# Designing a helical minibinder for a DUF1844 protein

The site on this bacterial DUF1844 domain-containing protein poses a problem of mixed chemistry. Its helices present methionine, aliphatic and aromatic side chains among acids, lysines and glutamines, so a binder must cover a greasy surface while accommodating the polar groups around it. All structures and binding outcomes described here come from computation, not from experiment.

Target sequence: MSRSEFGKHDHTLLAMISQYQTLAMISLGKIQNPATGDVERDLDQARIFIDILEMLKSKCRHETPADLLRLMDSAVLDLQLNFLDEQKKGAAKPETAADPQEDAGDAATAADEATQGGAES

Starting binder, 74 residues: MASLSSSSRFMLVVLIFNSLFFKKILEKIKKEIDDDDDDDDDLIEFYNFIKELFTEVQEELQEFFIRKLAKSNQ

Co-folded model of the target and the binder:
Amino acid sequence: MSRSEFGKHDHTLLAMISQYQTLAMISLGKIQNPATGDVERDLDQARIFIDILEMLKSKCRHETPADLLRLMDSAVLDLQLNFLDEQKKGAAKPETAADPQEDAGDAATAADEATQGGAES
Amino acid sequence: MASLSSSSRFMLVVLIFNSLFFKKILEKIKKEIDDDDDDDDDLIEFYNFIKELFTEVQEELQEFFIRKLAKSNQ
Repeated sequence: MSRSEFGKHDHTLLAMISQYQTLAMISLGKIQNPATGDVERDLDQARIFIDILEMLKSKCRHETPADLLRLMDSAVLDLQLNFLDEQKKGAAKPETAADPQEDAGDAATAADEATQGGAES
Repeated sequence: MASLSSSSRFMLVVLIFNSLFFKKILEKIKKEIDDDDDDDDDLIEFYNFIKELFTEVQEELQEFFIRKLAKSNQ
């Protein structure tokens, strides 16, 4: 409890971040879905939880401690990168949201292009 | 509807859990407001923030769930 000034509200926000990050990771297929046991990779579903985290981040500017803001930034960035990676795997299927999908992730995942021909057959 | 897909059942569970999660948070904050009159404005603002957040989150989850059900009925 090193941050007693904002401890109660900070713990509530932390719990929300953790919850939606976990739900997004389940939706991305990065964490096993405990209810189904099957792969639940649903990018539209993952987008919902990422959008919720982005909304929470945009609403918590002045009252949120810097450490918590950094945690939120890191969580959102990690999820966005994982989302783009999973979207790239499904590039053969027309399920793009068609919104500003940051193409910026293309270069970072170029190393996986070599396995797409061998591993996905 | 016993024919819900596993994915649709998961989202239904998420909807229920999200509602209970927010309800529990709101009850805890309201109890703090009742117990501590020193900073009512800050606690009340946080309470209203959580209420508004719950409304927006729940609406997005419900709309997605309805779209998911509509797809599985095709």

Target residues are always labelled as such, and all others belong to the binder. Two binder helices form the starting interface. On the first, F10, M11 and V14 cover the area around target Q45 and F49, N18 hydrogen-bonds to target Y20, and F21 and F22 meet target M16. The second runs from F46, against target H9 and T12, to K68, paired with target D42. Each trial mutates the incumbent, the best design so far, and its mutations are kept only if it ranks higher.

## Trial 1: F10Q+F46S+L53F+F64Q

F10Q+F46S+L53F+F64Q ranks lower than the starting design. Q10 leaves target I26, N33 and Q45 for target E40, S46 hydrogen-bonds to target H9 but loses target T12, and Q64 keeps only target I48. F53 reaches more of the surface, though apparently not enough to offset three lost rings.

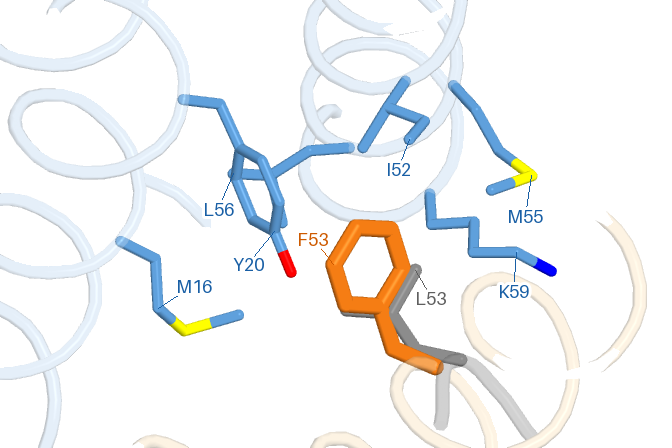
L53F, with the old side chain gray, the new one orange, and target residues including M16, Y20 and L56 blue. Throughout, dashed lines are the polar contacts of just the one model drawn; only those that persist from model to model count as bonds in the text.

## Trial 2: F21Q+F22I+E45D+F64Y

The predicted effect of F21Q+F22I+E45D+F64Y is negative. Positions 21 and 22 both release target M16, as does I50. Uncovering that methionine may outweigh the hydrogen bond from Y64 to the backbone of target Q45 and the relief of repulsion between position 45 and target E63.

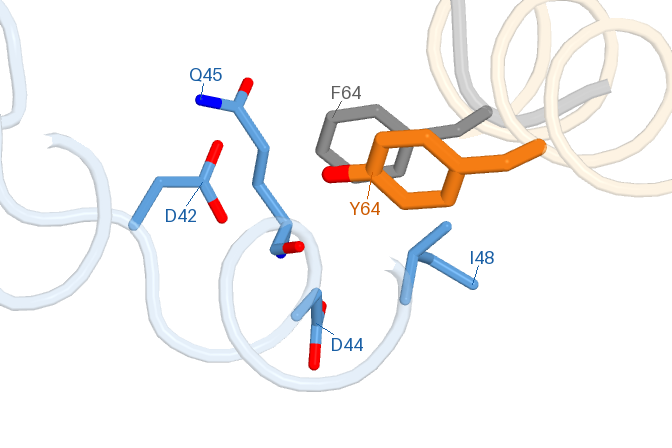
F64Y beside target D44, Q45 and I48.

## Trial 3: S6P+F17Q+V57S+F64E

By the model, S6P+F17Q+V57S+F64E is far less likely to bind, and it has no reliable placement. Serine may poorly replace valine against target Y20 and I52, while proline could disturb the first helix and E64 brings charge near target D44.

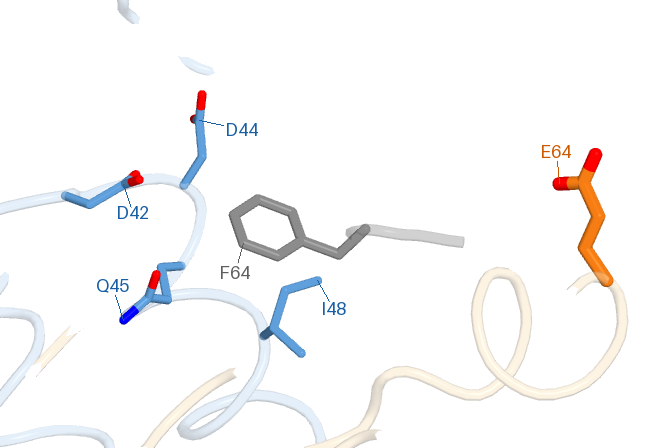
F64E laid onto the incumbent's pose, near target D42, D44 and I48.

## Trial 4: E45S+F49L+L53I

E45S+F49L+L53I is expected to enhance affinity and becomes the incumbent. On the second helix, S45 removes an acid from beside target E63. L49 keeps target K59 and adds target C60 and E63, while I53 retains target M16 and trades target M55 for target L56 and K59. Less repulsion and a better aliphatic fit are both plausible, but their shares cannot be separated.

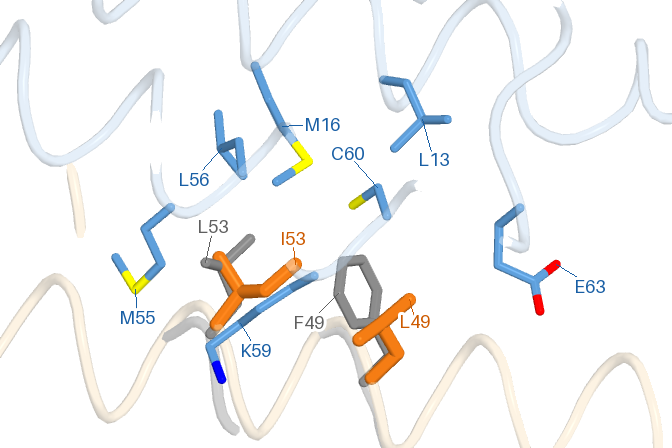
L53I and F49L with target M16, L56, K59, C60 and E63.

## Trial 5: F17L+N18M+D36E+L61Q

Against the new incumbent, F17L+N18M+D36E+L61Q ranks lower. L17 loses target Q19, and M18 exchanges a hydrogen bond to target Y20 for packing. Q61 supplies its own bond to that tyrosine but gives up target F49, perhaps a poor trade in a hydrophobic patch. Loop residue 36 makes no lasting contact.

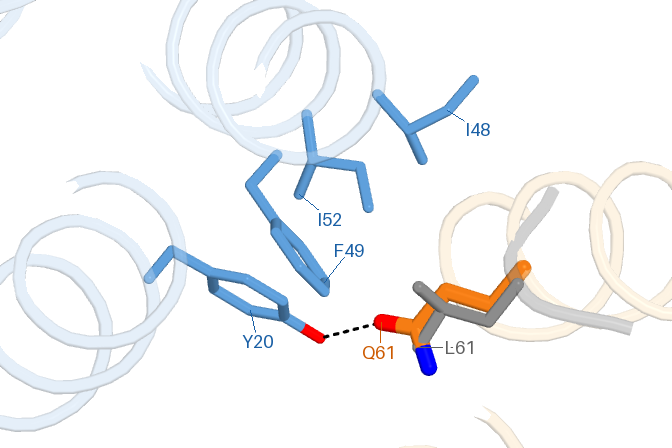
L61Q among target Y20, F49 and I52.

## Trial 6: K28R+L49K+I50V+L61E

K28R+L49K+I50V+L61E has a strongly negative predicted effect, and its bound arrangement is uncertain. Judging from the old contacts, K49 would face a like charge in target K59, and E61 would bury an acid against target F49 and I52.

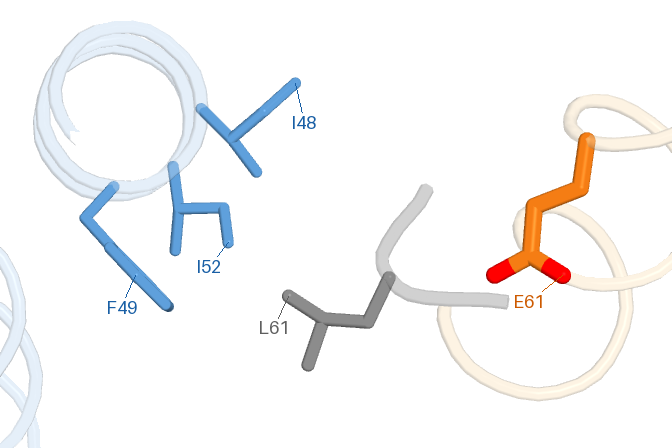
L61E superimposed on the incumbent's pose, with target I48, F49 and I52.

## Trial 7: E52D+E60M+F64E

E52D+E60M+F64E ranks about level with the incumbent, which stays. D52 preserves the salt bridge to target K59. M60 gains packing against target D51 and I52, while E64 loses target D44 and Q45, so a gain and a loss may cancel.

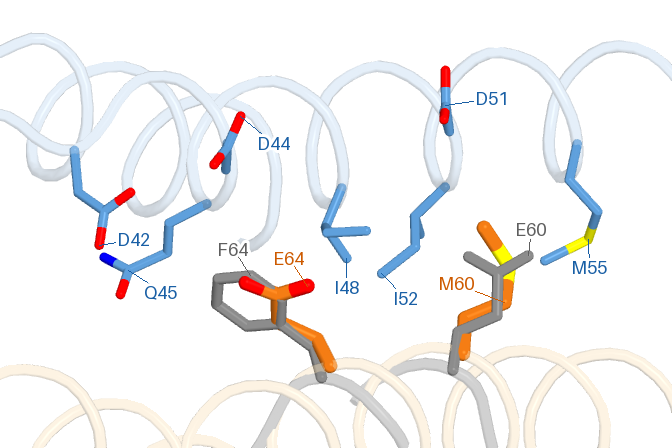
F64E and E60M with target D44, Q45, I48, D51 and I52.

## Trial 8: F46Y+L49E+E60L+K68L

Reduced affinity is expected from F46Y+L49E+E60L+K68L. In the incumbent, F46 lies against target H9, T12, L13 and E63, but Y46 keeps only the histidine. E49 loses the leucine's contacts, possibly repelled by target E63. L68 forfeits the salt bridge to target D42, and L60 only grazes the surface.

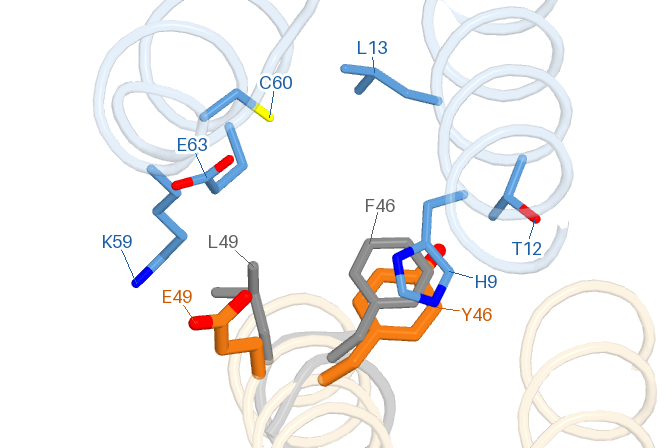
F46Y and L49E near target H9, T12, K59 and E63.

## Trial 9: F17N+N18Y+F46D+F64N

F17N+N18Y+F46D+F64N ranks far lower, with no dependable pose to inspect. Three interface phenylalanines become small polar residues, which probably strips away much of the packing, and a bulky ring replaces the amide that bonds to target Y20.

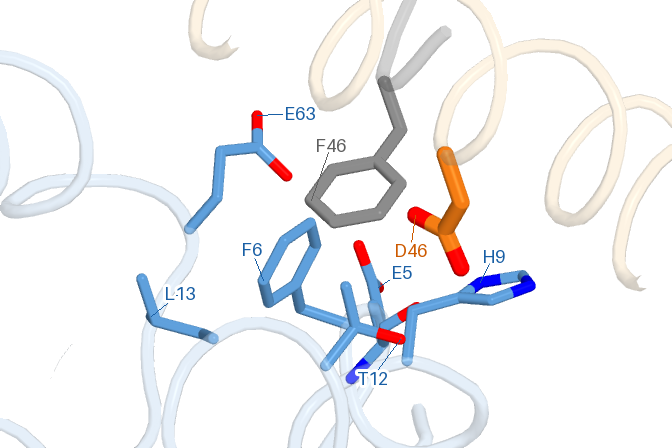
F46D with target H9, T12, L13 and E63.

## Trial 10: K28T+F46Y+I53Y

The model makes K28T+F46Y+I53Y much less likely to bind. Y46 hydrogen-bonds to the backbone of target H9 but loses target T12, L13 and E63. Y53 adds target M55 and a bond to the backbone of target I52, and position 28 remains unengaged. The new bonds may not repay the cost of burying hydroxyls, though the contacts do not fully explain so large a drop.

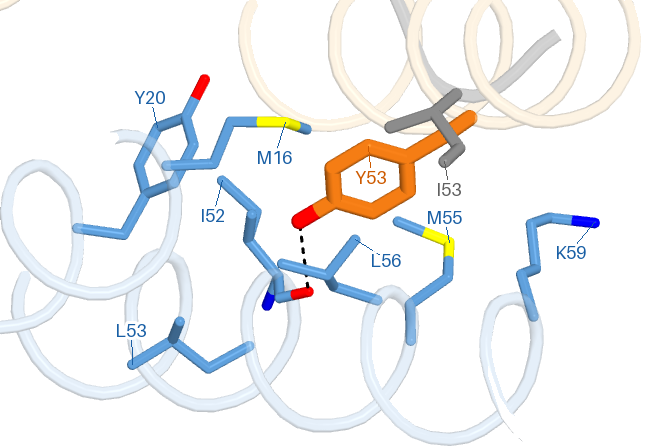
I53Y among target M16, I52, M55, L56 and K59.

## Trial 11: D42E+V57S+F64E

For D42E+V57S+F64E, the predicted effect is strongly negative, and no clear binding mode emerges. Position 42 has no stable contact to lose, and F64E is tolerated alongside M60 in trial 7. Suspicion therefore falls on removing the valine from target Y20 and I52, although V57S never appears without F64E.

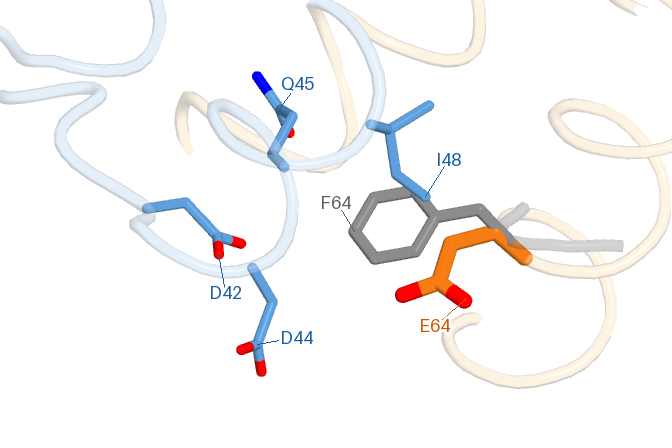
F64E overlaid on the incumbent's pose, beside target D44, Q45 and I48.

## Trial 12: F10Y+I53A+E56D

F10Y+I53A+E56D is expected to reduce affinity sharply and cannot be placed with confidence. Alanine is probably too short to cover target M16 and L56 as isoleucine does, and Y10 adds a hydroxyl near the nonpolar target L23 and I26.

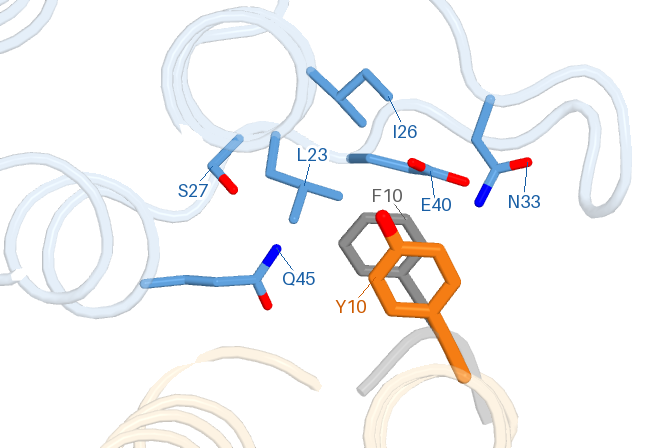
F10Y laid onto the incumbent's pose, near target L23, I26 and Q45.

## Trial 13: K28F+L49T+E56D+E60F

K28F+L49T+E56D+E60F ranks lower. T49 hydrogen-bonds to target E63 but loses target C60, and I53 slips off target M16. D56 keeps the salt bridge to target K59, while neither new phenylalanine finds firm contact. Thinner packing along the second helix is a possible cause.

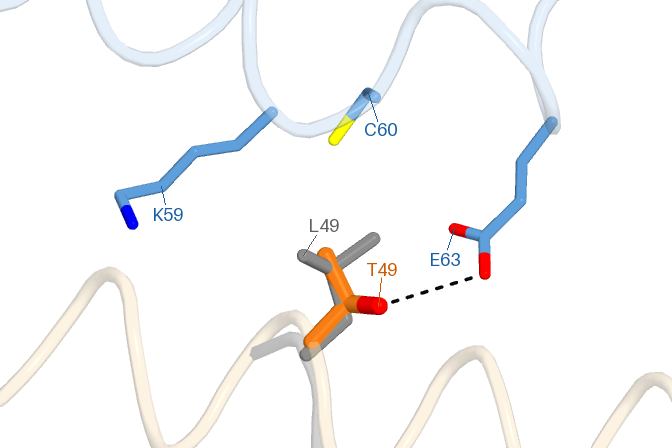
L49T with target K59, C60 and E63, the old binder laid onto the new pose.

## Trial 14: K28Y+F46Y+F64K

With K28Y+F46Y+F64K, modelled binding is far less likely. Y46 again bonds to the backbone of target H9 while losing target T12 and E63. K64 holds only target I48, and Y28 merely brushes target K8. Both ends of the second helix seem less well seated.

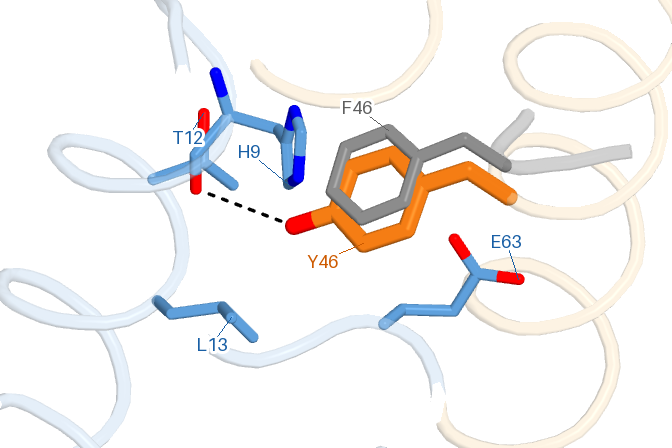
F46Y against target H9, T12, L13 and E63.

## Trial 15: F21L+F46N+F64Y

A large negative effect is predicted for F21L+F46N+F64Y. L21 shifts from target A15 and M16 to target Q19, N46 keeps only target H9, and I50 and I53 also leave target M16. Since Y64 preserves its packing, these losses are the likelier explanation.

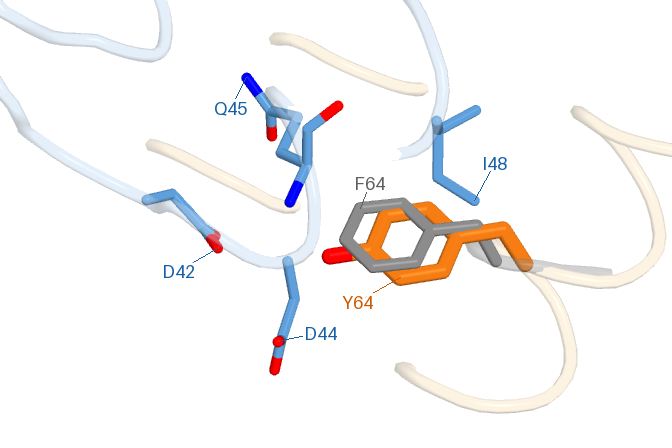
F64Y next to target D44, Q45 and I48.

## Trial 16: F21Y+L43F+F46N+V57I

F21Y+L43F+F46N+V57I is expected to reduce affinity. Y21 and N46 make only glancing contacts, F43 makes no lasting one, and F22 and I50 lose target M16. I57 retains target Y20 and I52 and adds target M55, so the damage probably lies elsewhere.

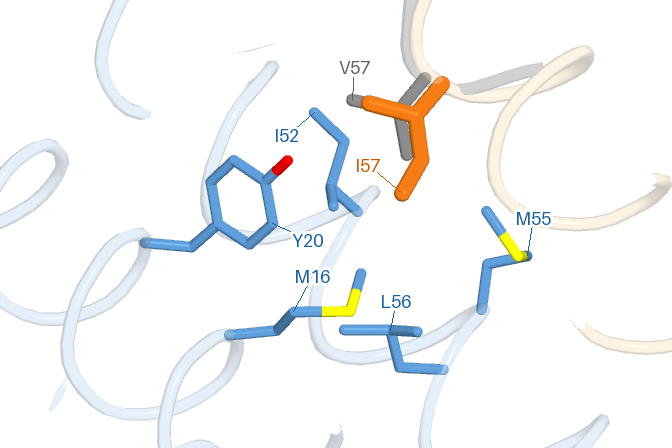
V57I among target Y20, I52 and M55.

## Trial 17: M11F+N18Q+E56S

The predicted effect of M11F+N18Q+E56S is roughly neutral, leaving the incumbent in place. F11 covers target Q45 and F49 as methionine does, and the longer amide of Q18 bonds to both target Q19 and Y20. That gain may be offset as S56 gives up the salt bridge to target K59 and V57 loses target Y20.

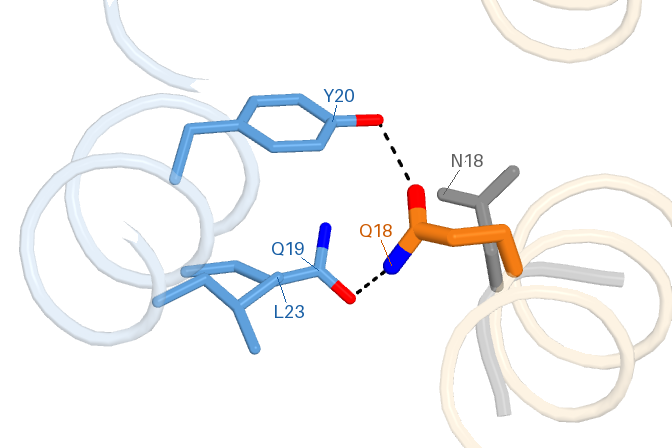
N18Q with target Q19, Y20 and L23.

## Trial 18: M1S+I29L+T55K+E60M

M1S+I29L+T55K+E60M ranks higher and takes over as the incumbent. Where E60 only skims target I48, the flexible, uncharged M60 lies against target D51 and I52. S1 and K55 have no stable contacts, and L29 just grazes target H9. M60, here with F64 intact, is the most plausible contributor, but no variant isolates it.

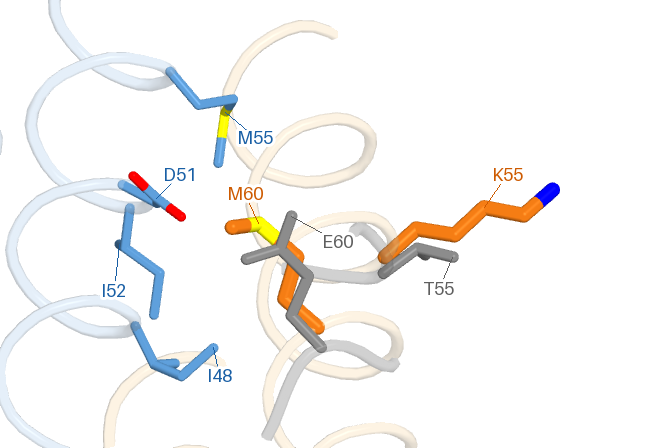
E60M and T55K with target I48, D51, I52 and M55.

## Trial 19: S6R+L49E+I50M

By the model, S6R+L49E+I50M is less likely to bind than the new incumbent. M50 still meets target M16, and R6 remains peripheral. E49 loses firm contact with target K59 and E63, E52 and E56 stop packing against that lysine, and binder D42 approaches target E63. This region may now be too acidic.

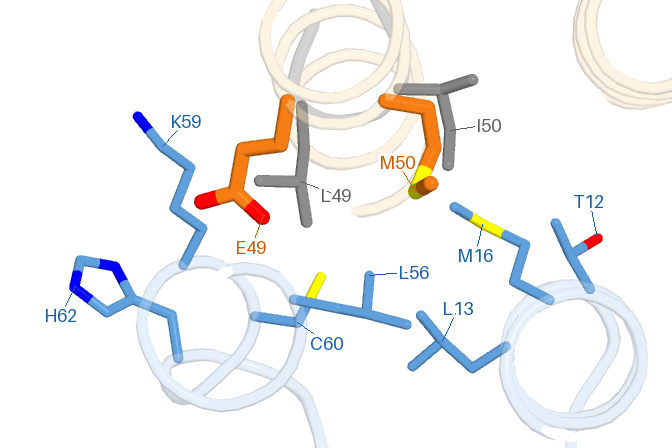
L49E and I50M near target M16, K59, C60 and H62.

## The final design

The best design is that of trial 18. It carries M1S+I29L+E45S+F49L+L53I+T55K+E60M, ranks higher than the start and has a confidently predicted interface.

Final sequence: SASLSSSSRFMLVVLIFNSLFFKKILEKLKKEIDDDDDDDDDLISFYNLIKEIFKEVQEMLQEFFIRKLAKSNQ

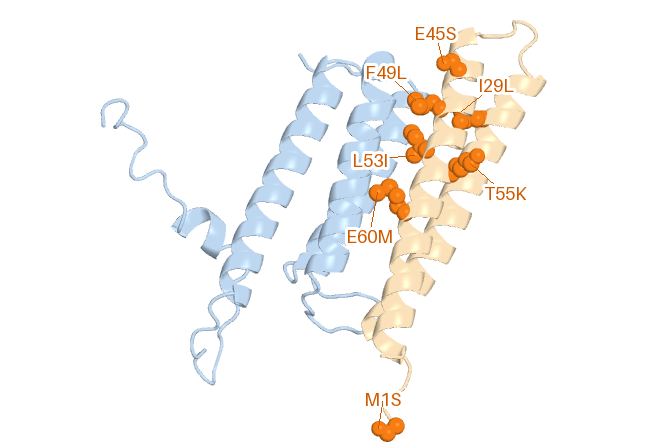
The final complex, with the target pale blue, the binder pale orange and side chains changed from the start as orange spheres.

## What this target wants from a binder

Because mutations come in groups, preferences at single positions are inferences. The predictions favor phenylalanine at 10 against target L23 and I26, at 21 and 22 around target M16, and at 46 against target H9, T12 and L13. Every variant replacing F46 ranks lower, even with tyrosine. F64 covers target D44, Q45 and I48, although its loss is tolerated once, alongside M60.

Along the second helix, the predictions favor medium-sized nonpolar side chains: L49 against target K59, I50 on target M16, I53 on target L56, and V57, M60 and L61 around target I52. Polar partners complete the interface, with an amide at 18 for target Y20, a neutral S45 for target E63, acids at 32 and 52 for target K8 and K59, and K68 for target D42.

The changes to avoid, by the model, are polar or charged residues at 49, 57 and 61, alanine or an aromatic ring at 53, and new hydrogen bonds gained at the expense of hydrophobic packing.